Interviewer: The binder covers a largely helical surface of uL29, a large ribosomal subunit protein from an unclassified Acidobacteriota bacterium.

The target sequence is MKADQLRELTEAELDVQLRDAETQIWKIRFQGATGQTDALPKLRSLRRNMARMRTILKEKESSKAHGG

The starting nanobody is QVQLQESGGGLVQPGGSLTLSCAASGYTSSITFMGWFRQAPGKENEGVAAINTGTGEKTYADSVKGRFTISRDNAKDTVYLRMNSLKPEDTAIYYCASHDFGGRYEPGKDYWGQGTQVTVSS

Backbone model:
Amino acid sequence: MKADQLRELTEAELDVQLRDAETQIWKIRFQGATGQTDALPKLRSLRRNMARMRTILKEKESSKAHGG
Amino acid sequence: QVQLQESGGGLVQPGGSLTLSCAASGYTSSITFMGWFRQAPGKENEGVAAINTGTGEKTYADSVKGRFTISRDNAKDTVYLRMNSLKPEDTAIYYCASHDFGGRYEPGKDYWGQGTQVTVSS
Repeated sequence: MKADQLRELTEAELDVQLRDAETQIWKIRFQGATGQTDALPKLRSLRRNMARMRTILKEKESSKAHGG
Repeated sequence: QVQLQESGGGLVQPGGSLTLSCAASGYTSSITFMGWFRQAPGKENEGVAAINTGTGEKTYADSVKGRFTISRDNAKDTVYLRMNSLKPEDTAIYYCASHDFGGRYEPGKDYWGQGTQVTVSS
């Protein structure tokens, strides 16, 4: 998902997406540990997307923290 | 911080059954997966079975499908591995593992128990 689309989400929606992405990363790692490696190439894009979501959350928090 | 405690290992004859338990304690509300790995002497660690704690989705290694069943007691943060039709090849130290979602700004963390020995010997 591109950064512009992620910025349209609320903080609560981004929290859900972060949890879901990290959960999917663990599943793919576990499948690899069982010898099932088909999904391993997806790890890089999932990690990159999580980094984008964390950056956007930090931006939203900074805007609110300094407005008080 | 999550602490995992395995139990239920032991010595069993081929064809026998065991049920392993793994109880999670501490800050368990962020756990997103729990599961089992095993390590036989001289072999690499391999995944056995795991469960998504949110959806209940289960994942198994091909070598144990049809013989092992993972389940979870959601109220107790405990997972079970029911092992039927055990074979000498199942002999290993079985480790419980969990993945803890770290929140917005911290990477998630994996936690491991100390292991429980399962020995399948005629």

Numbering is sequential along each chain. How do they meet?

Designer: The binder's framework, CDR1 and CDR2 cover target W26, K27 and F30, while CDR3 reaches a charged patch including target E11, D15, E22 and E61. All structures and outcomes here are computed, with no affinity measured.

Interviewer: The first trial mutates the binder from E to W at position 57, Y to K at 105 and E to R at 106.

Designer: The score is about level, so the parent sequence stays. W57 trades a salt bridge for packing on target K27, K105 trades packing for a salt bridge with target E61, and R106 keeps the backbone hydrogen bond to target R54.

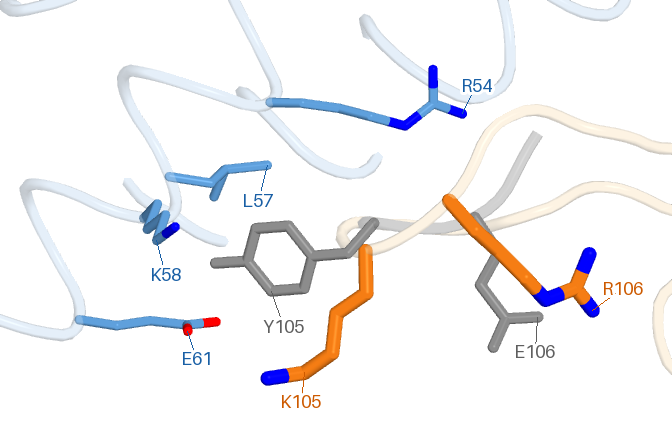
Y to K at 105 and E to R at 106 near target R54 and E61, with old side chains gray, new ones orange and target residues blue. Throughout, dashed lines are the polar contacts of just the one model drawn; some don't hold up in repeat predictions, and the text doesn't count them.

Interviewer: What about H to P at position 99 and G to R at 103, in CDR3?

Designer: That is far inferior by the score. H99 hydrogen-bonds to target E22 and packs on W26. Proline cannot donate that bond, but the variant has no reliable placement, leaving the cause uncertain.

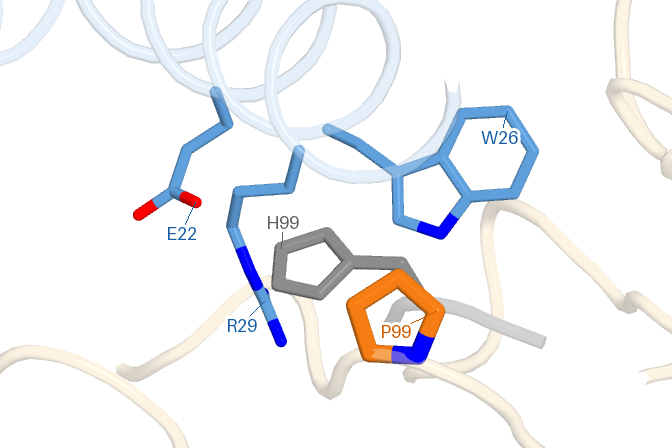
H to P at 99, near target E22, W26 and R29.

Interviewer: And G to R at position 102 with R to E at 104?

Designer: It comes out behind in the prediction. R104 forms salt bridges with target E11, D15 and E61, whereas E104 puts a negative charge beside D15, a likely penalty. R102 finds no lasting partner.

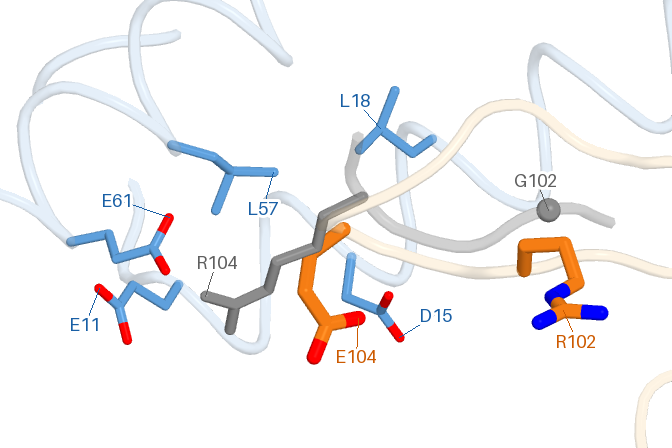
R to E at 104 and G to R at 102, with target E11, D15 and E61.

Interviewer: F to D at position 101 and R to Y at 104?

Designer: The pair falls far behind. It removes the ring lying on target L18, R19 and E22 along with the charge facing the acidic patch, and no dependable binding arrangement emerges.

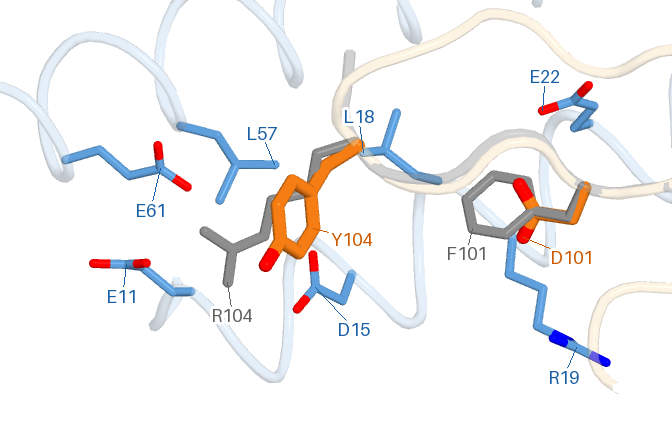
R to Y at 104 and F to D at 101, overlaid on the parent's pose near target D15, L18 and R19.

Interviewer: S to N at position 29, A to Y at 50 and Y to N at 105?

Designer: This is superior by the score and becomes the parent sequence. In CDR2, Y50 meets target W26 and F30 as alanine does, plausibly filling the space better. N29 has no stable contact, and N105 gives up tyrosine's hold on target L57, K58 and E61. No single mutation can take the credit.

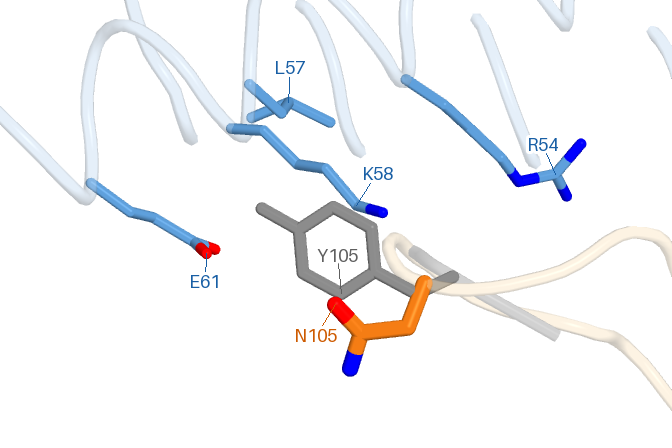
Y to N at 105, near target L57, K58 and E61.

Interviewer: F to G at position 33, T to W at 59 and F to Y at 101?

Designer: The prediction puts it far behind. W59 and Y101 both pack on the target, but G33 in CDR1 loses the ring covering target T23 and W26, probably leaving a gap.

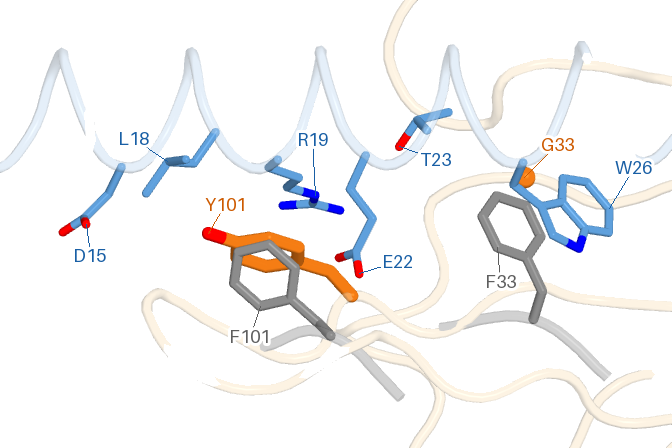
F to Y at 101 and F to G at 33, with target R19, T23 and W26.

Interviewer: F to I at position 33, N to D at 52, T to V at 53 and D to S at 100?

Designer: That comes out ahead, and all four carry forward. I33 packs on target T23, W26 and K27, and D52 adds a salt bridge to K27. V53 and S100 have little or no contact, so I suspect the improvement lies around that lysine.

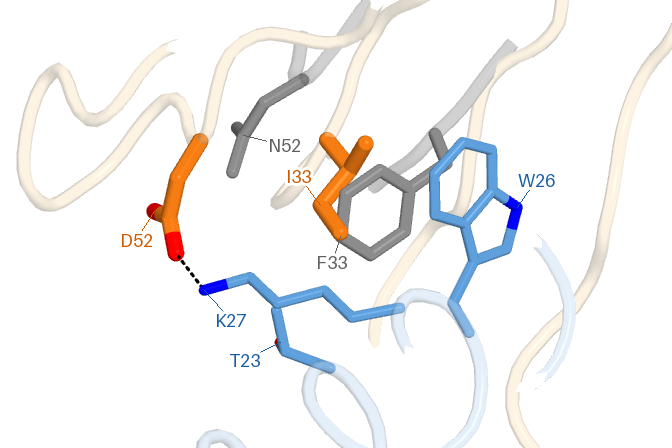
F to I at 33 and N to D at 52, beside target T23, W26 and K27.

Interviewer: G to S at position 103 and G to D at 108?

Designer: The result is inferior by the score. G108 hydrogen-bonds to target E22 through its backbone; D108 instead brings a like charge alongside, which should repel. Binder H99 also loses its bond to E22, and S103 makes no regular contact.

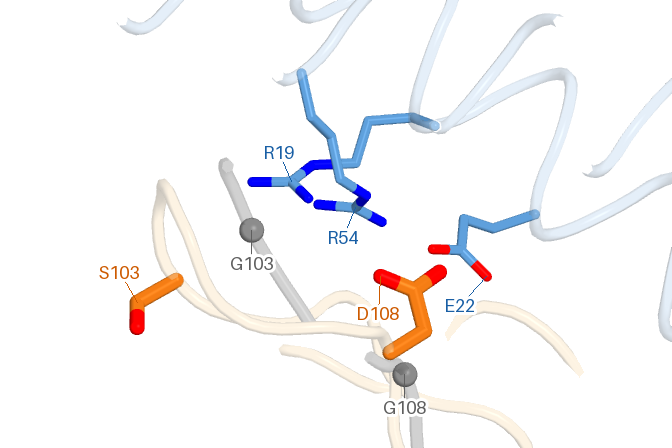
G to D at 108 and G to S at 103, near target E22 and R54.

Interviewer: Y to W at position 50, D to Y at 52, and G to Y at both 103 and 108?

Designer: It lands far behind, without a trustworthy docked structure. The salt bridge from D52 to target K27 is removed and every replacement is bulkier, so crowding is possible.

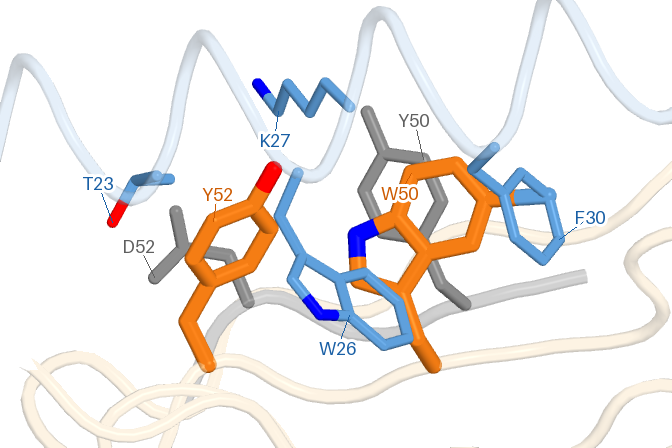
Y to W at 50 and D to Y at 52, with target W26, K27 and F30.

Interviewer: T to S at position 55 and K to T at 58?

Designer: The prediction is essentially unchanged, and the parent sequence stays. Neither CDR2 position consistently touches the target, before or after.

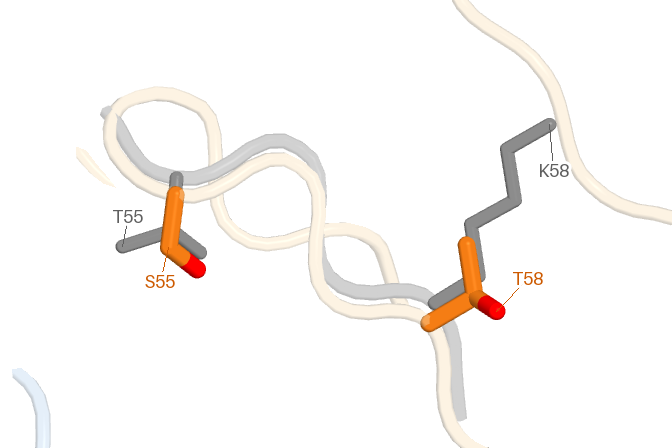
T to S at 55 and K to T at 58, with no target residue close enough to draw.

Interviewer: I to G at position 33, Y to W at 50 and P to S at 107?

Designer: By the score, it is far inferior. G33 loses isoleucine's packing, and W50 holds only target F30, where tyrosine also covers W26 and K27. Position 107 only grazes the target either way.

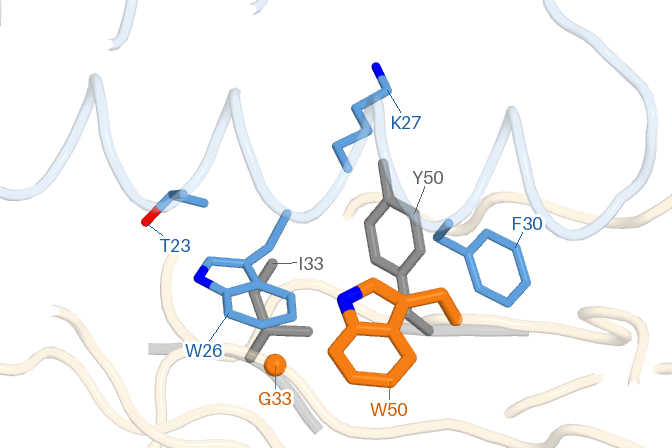
Y to W at 50 and I to G at 33, around target W26, K27 and F30.

Interviewer: T to I at position 32, Y to A at 50, S to V at 100 and N to Y at 105?

Designer: This one comes out behind. I32 swaps a hydrogen bond to target T23 for packing, A50 cannot reach target K27, and V100 stays peripheral. Y105 regains its contacts with target L57, K58 and E61, evidently without compensating.

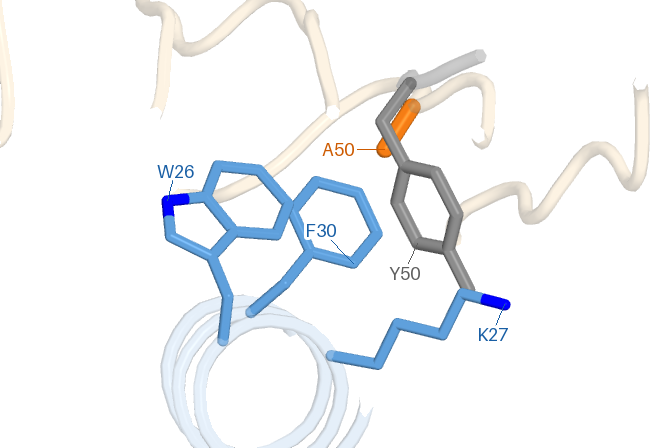
Y to A at 50, beside target W26, K27 and F30.

Interviewer: Y to L at position 50, G to R at 108 and D to E at 110?

Designer: It trails far behind in the prediction. In the parent sequence these positions engage the target's W26 and F30, E22, and R29 respectively. The variant cannot be placed with confidence, so contacts cannot say which change matters.

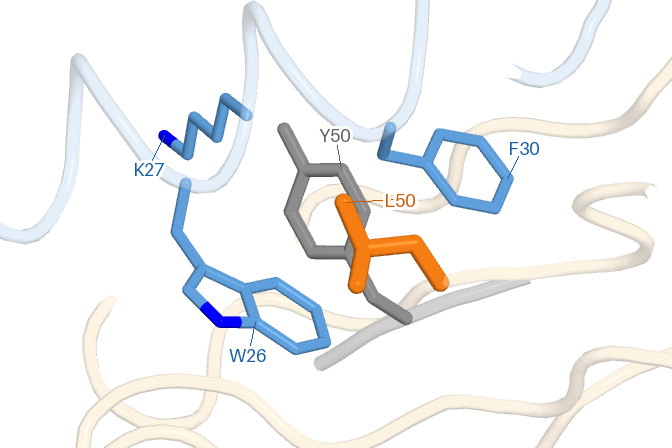
Y to L at 50, near target W26, K27 and F30.

Interviewer: I to E at position 33, Y to W at 50, D to N at 52 and T to S at 59?

Designer: That is far inferior by the score. E33 hydrogen-bonds to target T23 and S59 packs on F30, but positions 33, 50 and 52 all let go of target K27, which may be the main cost.

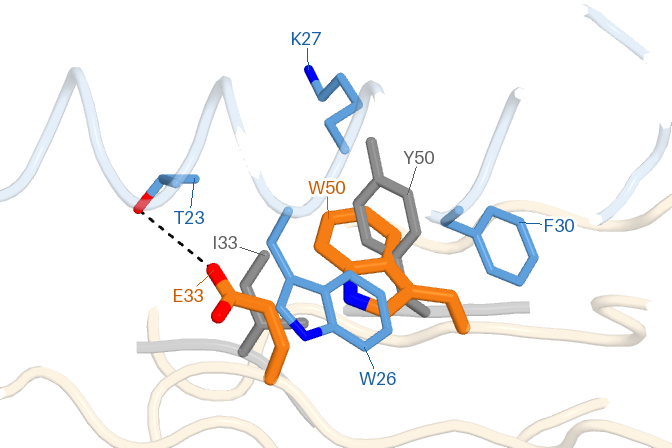
Y to W at 50 and I to E at 33, with target T23, W26 and K27.

Interviewer: G to M at position 103, R to M at 104 and D to S at 110?

Designer: The variant finishes far behind. M104 still packs on target L57 but forms no salt bridges, S110 loses the one to target R29, and M103 adds no firm contact. Packing seems a poor substitute for these charges.

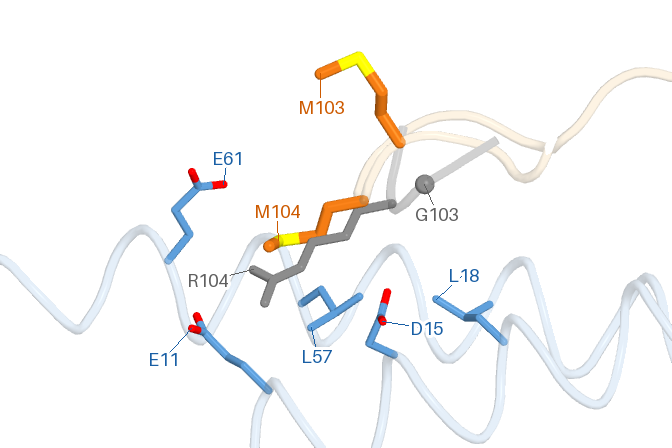
R to M at 104 and G to M at 103, near target E11, D15, L57 and E61.

Interviewer: Y to A at position 50, G to R at 102 and D to E at 110?

Designer: The score marks it inferior. A50 retains only target F30, and R102 loses glycine's backbone bond to target E22. E110 preserves the salt bridge to target R29, so the thinner packing at 50 is a likelier cause.

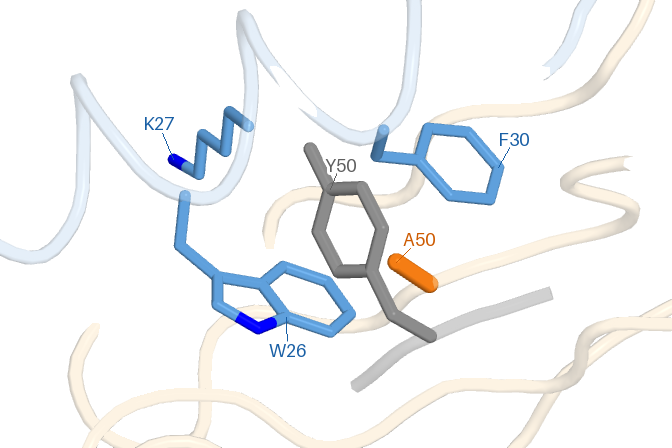
Y to A at 50, facing target W26, K27 and F30.

Interviewer: K to T at position 58 and G to F at 102?

Designer: The pair comes out ahead and becomes the parent sequence. Contacts do not explain it: neither new residue holds the target steadily, and the backbone bond from 102 to target E22 disappears. T58 appeared in an earlier, level trial, which tentatively points to F102.

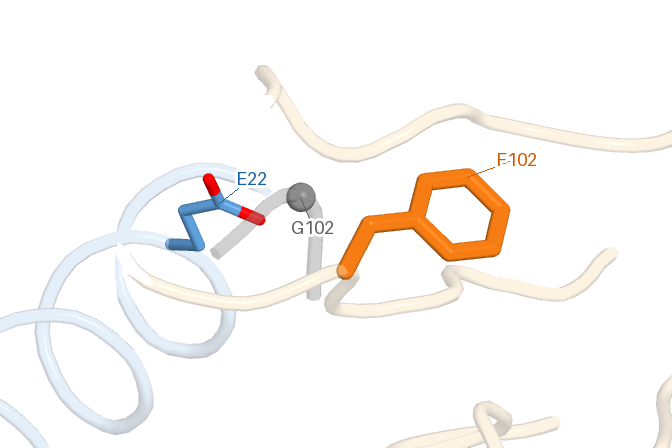
G to F at 102, near target E22.

Interviewer: I to S at position 33, S to A at 100 and D to L at 110?

Designer: This is far inferior by the score. S33 loses the packing on target T23, W26 and K27, and binder D52 loses K27 too. L110 trades the salt bridge to target R29 for packing on W26, while A100 remains marginal.

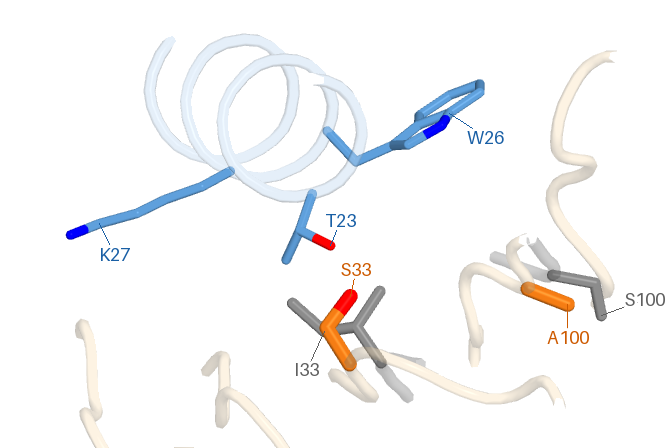
I to S at 33 and S to A at 100, with target T23, W26 and K27.

Interviewer: R to D at position 104 and D to Q at 110?

Designer: It ends far behind in the prediction. D104 replaces arginine's salt bridges with a like charge near target E61. Q110 hydrogen-bonds to target R29, but lacks the charge to pair with it.

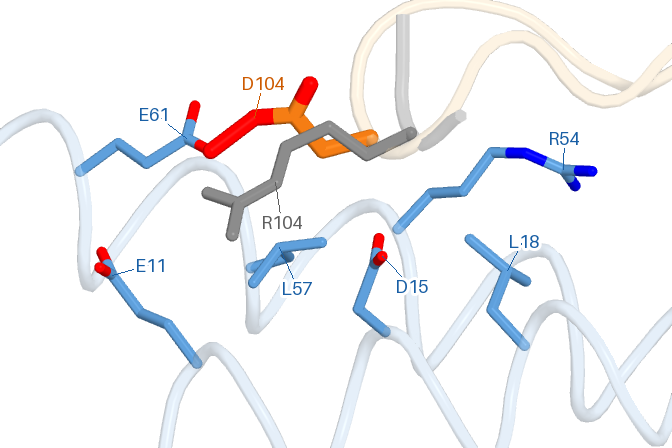
R to D at 104, near target E11, D15 and E61.

Interviewer: Which design is best overall?

Designer: The one combining trials 5, 7 and 17. It is far superior to the start by the score, though its predicted interface is only moderately confident.

Its sequence is QVQLQESGGGLVQPGGSLTLSCAASGYTNSITIMGWFRQAPGKENEGVAYIDVGTGETTYADSVKGRFTISRDNAKDTVYLRMNSLKPEDTAIYYCASHSFFGRNEPGKDYWGQGTQVTVSS

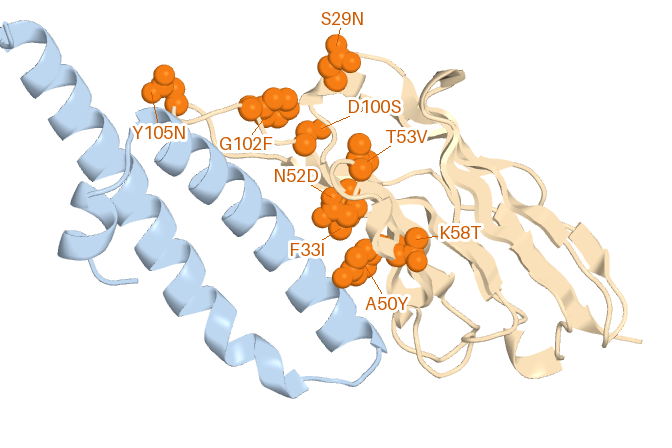
The final complex, with the target pale blue, the binder pale orange and side chains that differ from the start as orange spheres.

Interviewer: What does this target want from a binder?

Designer: The predictions favor hydrophobic cover over target W26 and F30: isoleucine at binder position 33 and tyrosine at 50, alongside framework F37. They favor matched charges, with binder D52 and E57 at target K27, D110 at target R29, and R104 among target E11, D15 and E61. Binder H99, F101 and G108 hold the area around target E22.

They disfavor tiny or polar residues at 33, alanine, leucine or tryptophan at 50, acids at 104 or 108, and removing the charge at 104 or 110. Since these mutations come in groups, each individual preference remains an inference.